# Side-chain swaps in a minibinder against a gamma-butyrobetaine hydroxylase-like domain

Target, a gamma-butyrobetaine hydroxylase-like N-terminal domain-containing protein from Betaproteobacteria: MSNEPIPIEIRQLAASRELEINWSDGLVSRFKDAALRRACRCTTCRQLTARHEDIPCPEDIRILSIVPVGSYAMQIGFDDGHDRGIFPWSYLRQLECEA

Starting minibinder, 94 residues: PRRRFEEAFEEFAEQDPEFAELVRRHGVRAVPPGSADPIPLPEPDEDDDRPDYVILRRVGGWWMQFRAPKSGEEDVERIKRHLRRILERAERQQ

Structure prediction before any mutation:
């Protein structure tokens, strides 16, 4: 979709293990780190999903790193060693609507 | 235009004592556009300076990274005001 909202501010909330996104259209999203980990679409996670296997995700998982990717996404690294998951802004907005 | 923001940011960080203190205290830095390197979210310090937030704020075409305790929201707003002024200066120098 053209003119999709983009993040203007992203906060990692260490105590609650949440990622908070303030969007250009005024929406504020909060995602548990664990929820984002379960939503990961890296190659390994896609293979588990294709095999109908659960993605391992401890409830105390934490985001360790964020890399903006171009103007359309971020790459998120987690403390279980998964660091190749790409989360486009449109995907994050989709997750918000489904929640 | 992106180099002008970076130059203005560095000037303010060197020459404005209030902003220099905010930069030091909160680790304010620019994230290069197109960088493939992960931005590490710092682990909490054992001391009272442990951050409750790591913040990425979009300013012009840049992402600005900094951290703050929950009690530091006044400083967060001061950082944001300085960043707006830096962007305005960079735009005037065109």
């Amino acid at each position: 979709m053209s003119n999709e909202p983009i993040p203007i501010e992203i906060r990692q909330l260490a105590a609650s293990r949440e990622l908070e996104i303030n969007w250009s259209d005024g929406l504020v999203s909060r995602f548990k780190d664990a929820a984002l980990r379960r939503a990961c679409r890296c190659t390994t996670c896609r293979q588990l999903t294709a095999r109908h296997e659960d993605i391992p995700c401890p409830e105390d998982i934490r985001i360790l790193s964020i890399v903006p990717v171009g103007s359309y996404a971020m790459q998120i690294g987690f403390d279980d060693g998964h660091d190749r998951g790409i989360f486009p802004w449109s995907y994050l907005r989709q997750l918000e609507c489904e929640a | 235009p992106r180099r002008r923001f970076e130059e203005a940011f560095e000037e303010f960080a060197e020459q404005d004592p209030e902003f220099a203190e905010l930069v030091r205290r909160h680790g304010v830095r620019a994230v290069p556009p197109g960088s493939a390197d992960p931005i590490p979210l710092p682990e909490p310090d054992e001391d009272d300076d442990r951050p409750d937030y790591v913040i990425l704020r979009r300013v012009g075409g840049w992402w600005m990274q900094f951290r703050a305790p929950k009690s530091g929201e006044e400083d967060v707003e001061r950082i944001k005001r300085h960043l707006r002024r830096i962007l305005e200066r960079a735009e005037r120098q065109q």

The site centered on two stretches of target strand, Ile8 to Leu13 and Leu64 to Val69. The binder's first strand paired with the former through backbone hydrogen bonds from Val54, Leu56 and Arg58, while a binder loop carrying Ile39 and Leu41 lay along the latter. Binder Arg57 and Lys80 formed salt bridges with target Glu9, and binder Glu73 with target Arg11.

All structures and binding effects described here came from computation rather than experiment. Each trial applied its swaps to the best binder so far, the incumbent.

Trial 1. L56Q left predicted affinity about the same, and the starting design remained the incumbent. Both residues hydrogen-bonded to target Ile10 through the backbone. Leucine's packing against target Ile66 gave way to a hydrogen bond from glutamine to that residue's backbone, possibly an even trade.

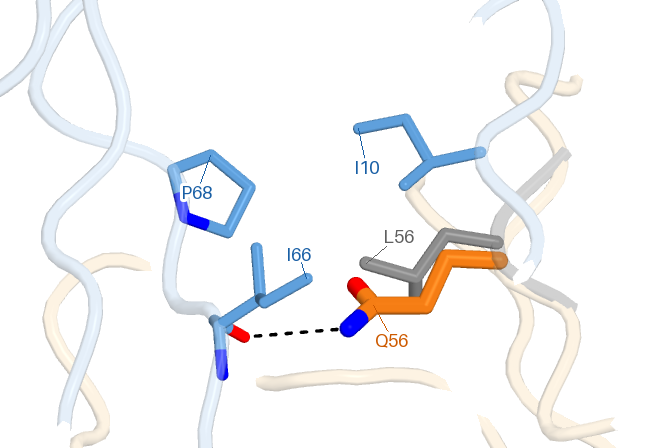
L56Q beside target Ile10, Ile66 and Pro68, with the old side chain gray, the new one orange and target residues blue. Throughout, dashed lines are the polar contacts of just the one model drawn; some don't hold up in repeat predictions, and the text doesn't count them.

Trial 2. D37E made no appreciable difference to predicted affinity and was not kept. Either acid at this loop position only grazed target Val67, so the extra methylene added no real contact.

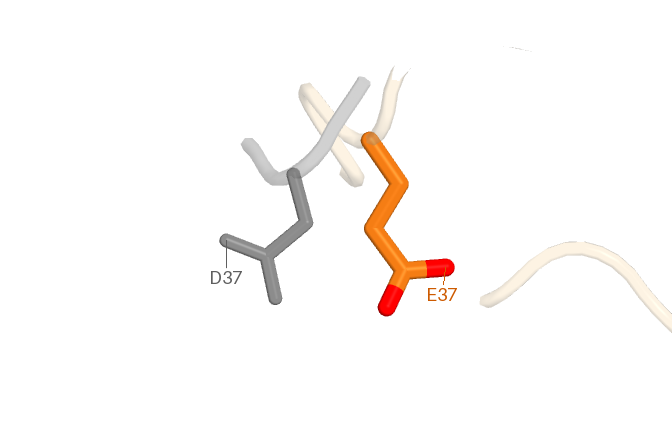
D37E, with the old binder laid onto the new pose and no target residue near enough to draw.

Trial 3. With V54A, L56K and E73L, predicted affinity decreased sharply, and the set was discarded. Both strand positions retained their backbone bonds, but Lys56 lost the packing against target Ile66, and Leu73, in the third helix, could not form the salt bridge to target Arg11. Either loss may have contributed, as may the smaller side chain at binder position 54.

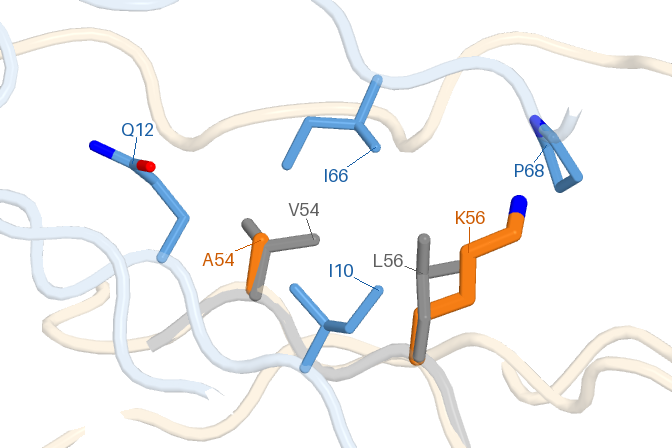
L56K and V54A with target Ile10, Gln12, Ile66 and Pro68.

Trial 4. I55R, L56Y and R57Y decreased predicted affinity, so the incumbent stood. Binder Arg55 gained a salt bridge to target Glu9 but brought positive charge beside target Arg11, whose bridge to binder Glu73 disappeared. Binder Tyr56 added packing against target Ile10, while Tyr57 gave up arginine's contacts with target Glu9. Disturbed charge pairing plausibly outweighed the gains.

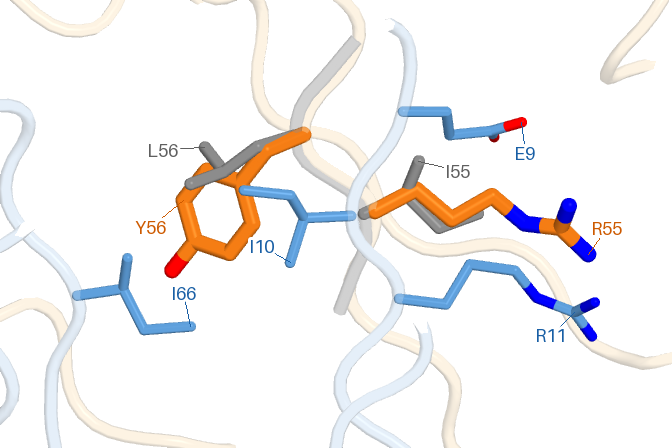
L56Y and I55R with target Glu9, Ile10, Arg11 and Ile66.

Trial 5. After Y53P, predicted affinity held steady, and the swap was not retained. Proline rested against target Leu13 as tyrosine had, suggesting that this strand position needed no aromatic ring. The backbone bond from binder Asp52 to target Ala14 vanished at no evident cost.

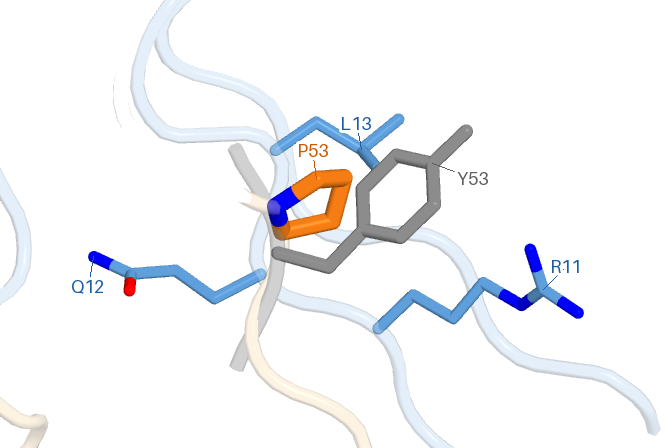
Y53P with target Arg11, Gln12 and Leu13.

Trial 6. The combination D52L, Y53F and E73H decreased predicted affinity and was dropped. Binder Leu52 preserved the backbone bond to target Ala14, and Phe53 the packing against target Leu13. His73, however, made no steady contact, and binder Arg57 stopped packing against target Glu9. The missing salt bridge to target Arg11 was a likely cause, though it was not isolated.

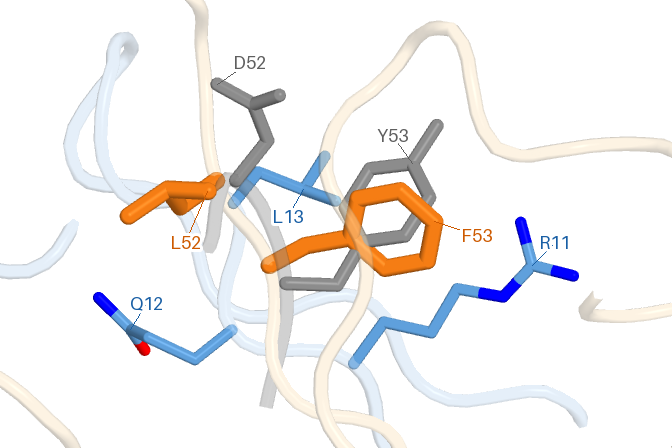
D52L and Y53F with target Arg11, Gln12 and Leu13.

Trial 7. V54P decreased predicted affinity and was rejected. Valine had paired with the backbone of target Gln12, whereas proline, which has no amide hydrogen, merely brushed that strand. The bond from binder Asp52 to target Ala14 also went, but that loss had been tolerated in trial 5, pointing to broken pairing at binder position 54.

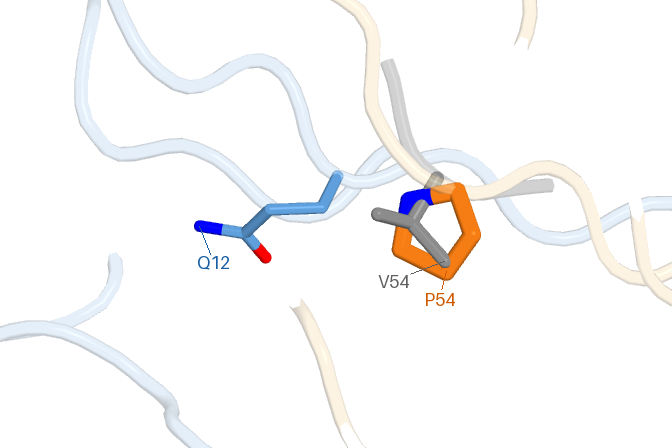
V54P with target Gln12.

Trial 8. Under I55Q, predicted affinity decreased, and isoleucine stayed. It had lain against target Glu9 and Arg11, which glutamine scarcely reached. Binder Glu73 also lost its salt bridge, and binder Arg57 its packing. A branched hydrocarbon here probably supported the aliphatic stems of the two charged target residues, positioning them for their partners.

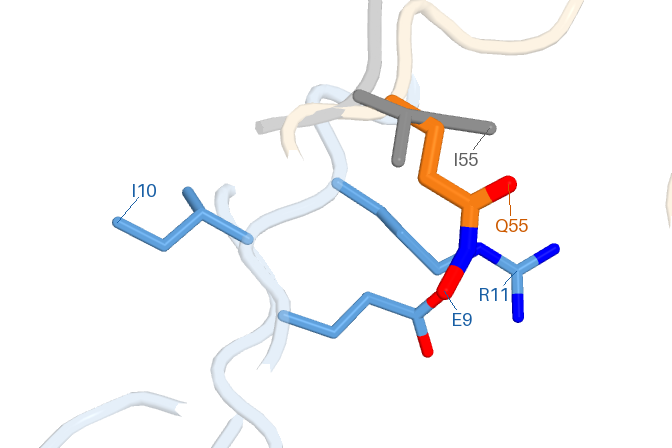
I55Q with target Glu9, Ile10 and Arg11.

Trial 9. P51K, V54I and I55Q together decreased predicted affinity and were set aside. Binder Lys51 had no stable contact, and Ile54 maintained the backbone bond to target Gln12. This time Gln55 packed against and hydrogen-bonded to target Glu9, and binder Pro44 and Tyr53 gained packing. These gains apparently did not offset the loss of target Arg11's contacts with binder Ile55 and Glu73.

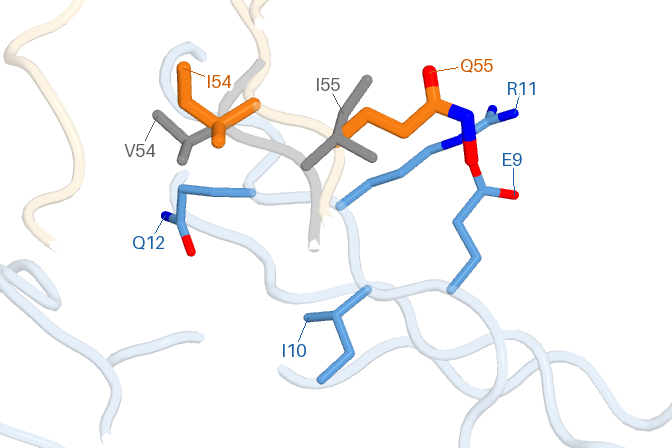
I55Q and V54I with target Glu9, Ile10, Arg11 and Gln12.

Trial 10. V76D brought a decrease in predicted affinity, leaving the incumbent in place. This valine in the third helix had only skimmed target Arg11, while aspartate put negative charge near target Glu9. Repulsion may have unsettled the region, since binder Glu73 and Lys80 both lost their salt bridges and binder Leu56 no longer packed against target Ile66.

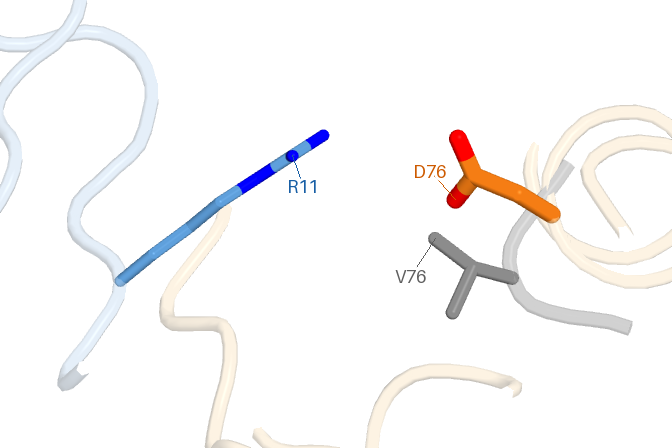
V76D with target Arg11.

Trial 11. With R3K, P40E and R57I, predicted affinity was essentially unchanged, and none was kept. Binder positions 3 and 40 had little or no target contact before or after. Binder Ile57 still packed against target Glu9 without a salt bridge, suggesting that this bridge was dispensable, although new packing of binder Pro44 against target Ala14 could have compensated.

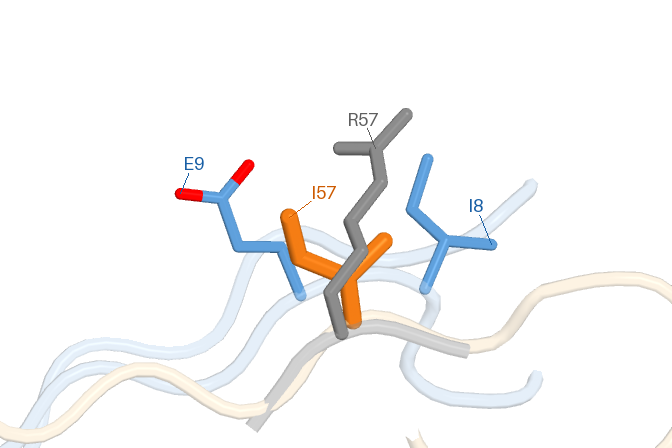
R57I with target Ile8 and Glu9.

Trial 12. I39V, Y53V and R67E increased predicted affinity, and this design became the incumbent. Binder Val53 packed against target Arg11 as well as Leu13, and valine's branching generally suits a strand. In the loop, Val39 lost isoleucine's backbone bond to target Ile66 and its packing against target Pro68. Binder position 67, in the second strand, made no steady contact either way. These mixed changes did not establish which swap helped.

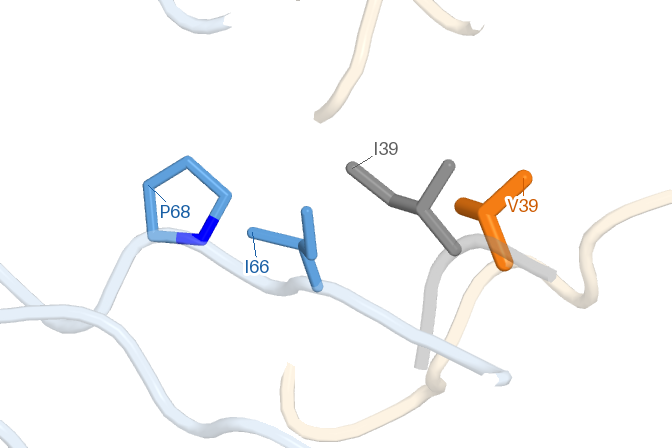
I39V with target Ile66 and Pro68.

Trial 13. R57E left predicted affinity level with the incumbent's and was not adopted. Glutamate still packed against target Glu9, although a salt bridge had become a pairing of like charges, and binder Leu56 lost packing against target Pro68. Together with trial 11, this suggested that charge mattered little at binder position 57.

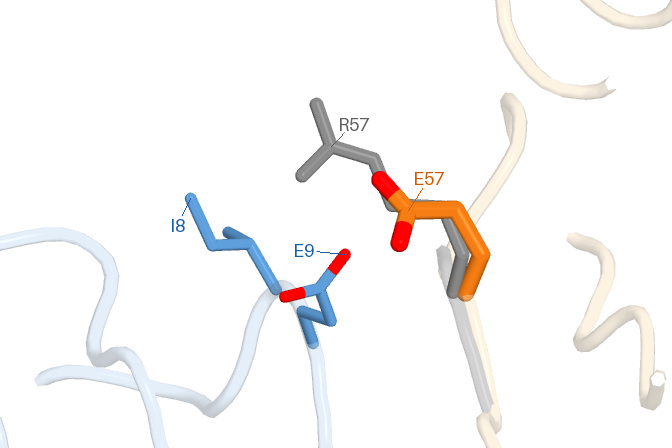
R57E with target Ile8 and Glu9.

Trial 14. With R50Y, predicted affinity increased, and the swap joined the incumbent. The loop arginine had sat near the like-charged target Arg62, whereas tyrosine packed against both that residue and target Leu64, probably replacing repulsion with useful contact. Binder Pro38 also gained packing against target Arg84 and Ile86, and the backbone of binder Val39 bonded to target Gln75. Binder Leu41 and Leu56 lost packing against target Leu64 and Pro68, respectively.

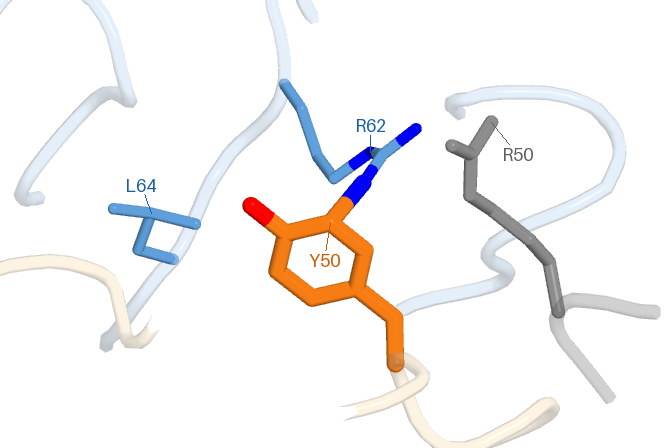
R50Y with target Arg62 and Leu64, the old binder laid onto the new pose.

Trial 15. D16S, P38R and L41V decreased predicted affinity and were not carried forward. Binder Leu41 had nestled among target Val67, Gln75, Ile76 and Asp83; in a shifted pose, Val41 instead packed and paired with target Leu64. Binder Arg38 lay against target Ser65 and Val67 rather than Arg84 and Ile86, and binder Gly34, Val39 and Pro40 lost contacts too. Position 16 never held a steady contact, so the rearranged loop was the likelier explanation.

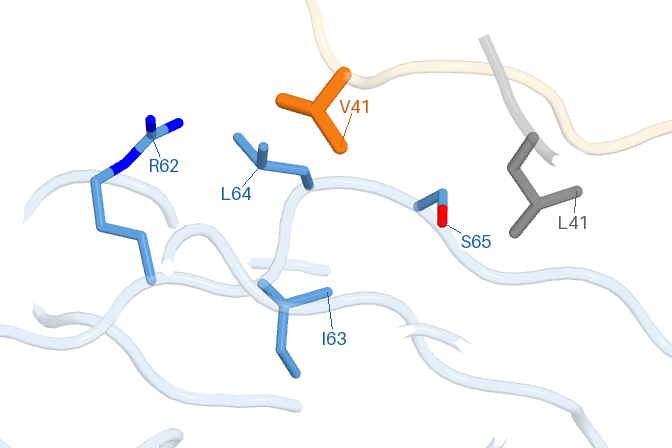
L41V with target Arg62, Ile63, Leu64 and Ser65, the old binder laid onto the new pose.

Trial 16. D37E, now applied to the updated incumbent, produced no clear change in predicted affinity and was left out. Aspartate had lightly touched target Gln75, and glutamate had no lasting contact. Binder Gly34 lost its backbone bond to target Pro68, and binder Val54 its packing against target Gln12, without apparent penalty.

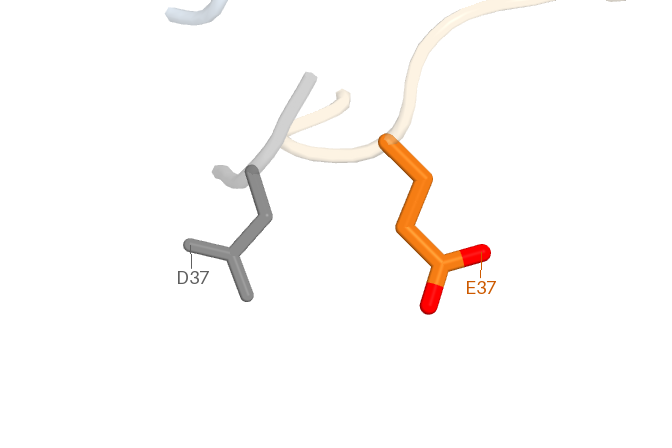
D37E, with the old binder superposed on the new pose and no target residue within drawing range.

The best design came from trial 14 and carried I39V, R50Y, Y53V and R67E. Its predicted affinity was far above the starting design's, and its interface was modelled with confidence.

Final sequence: PRRRFEEAFEEFAEQDPEFAELVRRHGVRAVPPGSADPVPLPEPDEDDDYPDVVILRRVGGWWMQFEAPKSGEEDVERIKRHLRRILERAERQQ

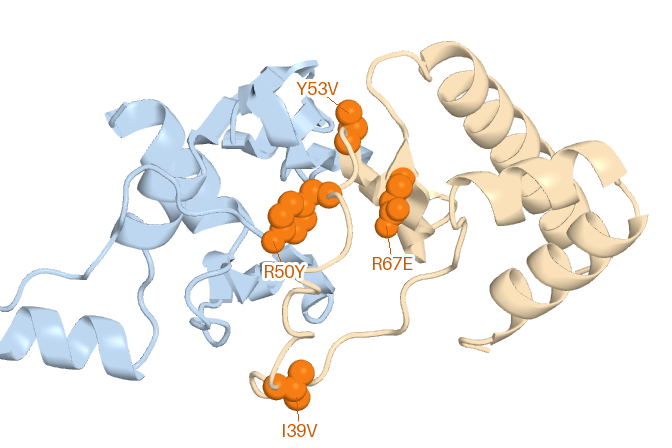
The final complex, with the target pale blue, the binder pale orange and side chains that differ from the start as orange spheres.

Overall, the predictions favored a binder strand whose positions 54, 56 and 58 paired with the backbone of target Gln12, Ile10 and Ile8. They favored hydrophobic isoleucine at binder position 55, against target Glu9 and Arg11, and an acid at 73. Every trial that lost the salt bridge from binder Glu73 to target Arg11 fared worse, although that residue was never swapped alone. Binder Trp63, against target Pro7, Ile10 and Pro68, and binder Lys80, paired with target Glu9, also held interface positions but went untested.

In the binder's loops, the predictions favored tyrosine at 50 and, on joint evidence only, proline at 38 and leucine at 41. Valines at 39 and 53 and glutamate at 67 were supported only as a set, while 56 tolerated glutamine and 57 accepted either charge. The binder features to avoid were proline at 54, glutamine at 55, aspartate at 76 near target Glu9, and probably positive side chains at 50 and 55, beside target Arg62 and Arg11.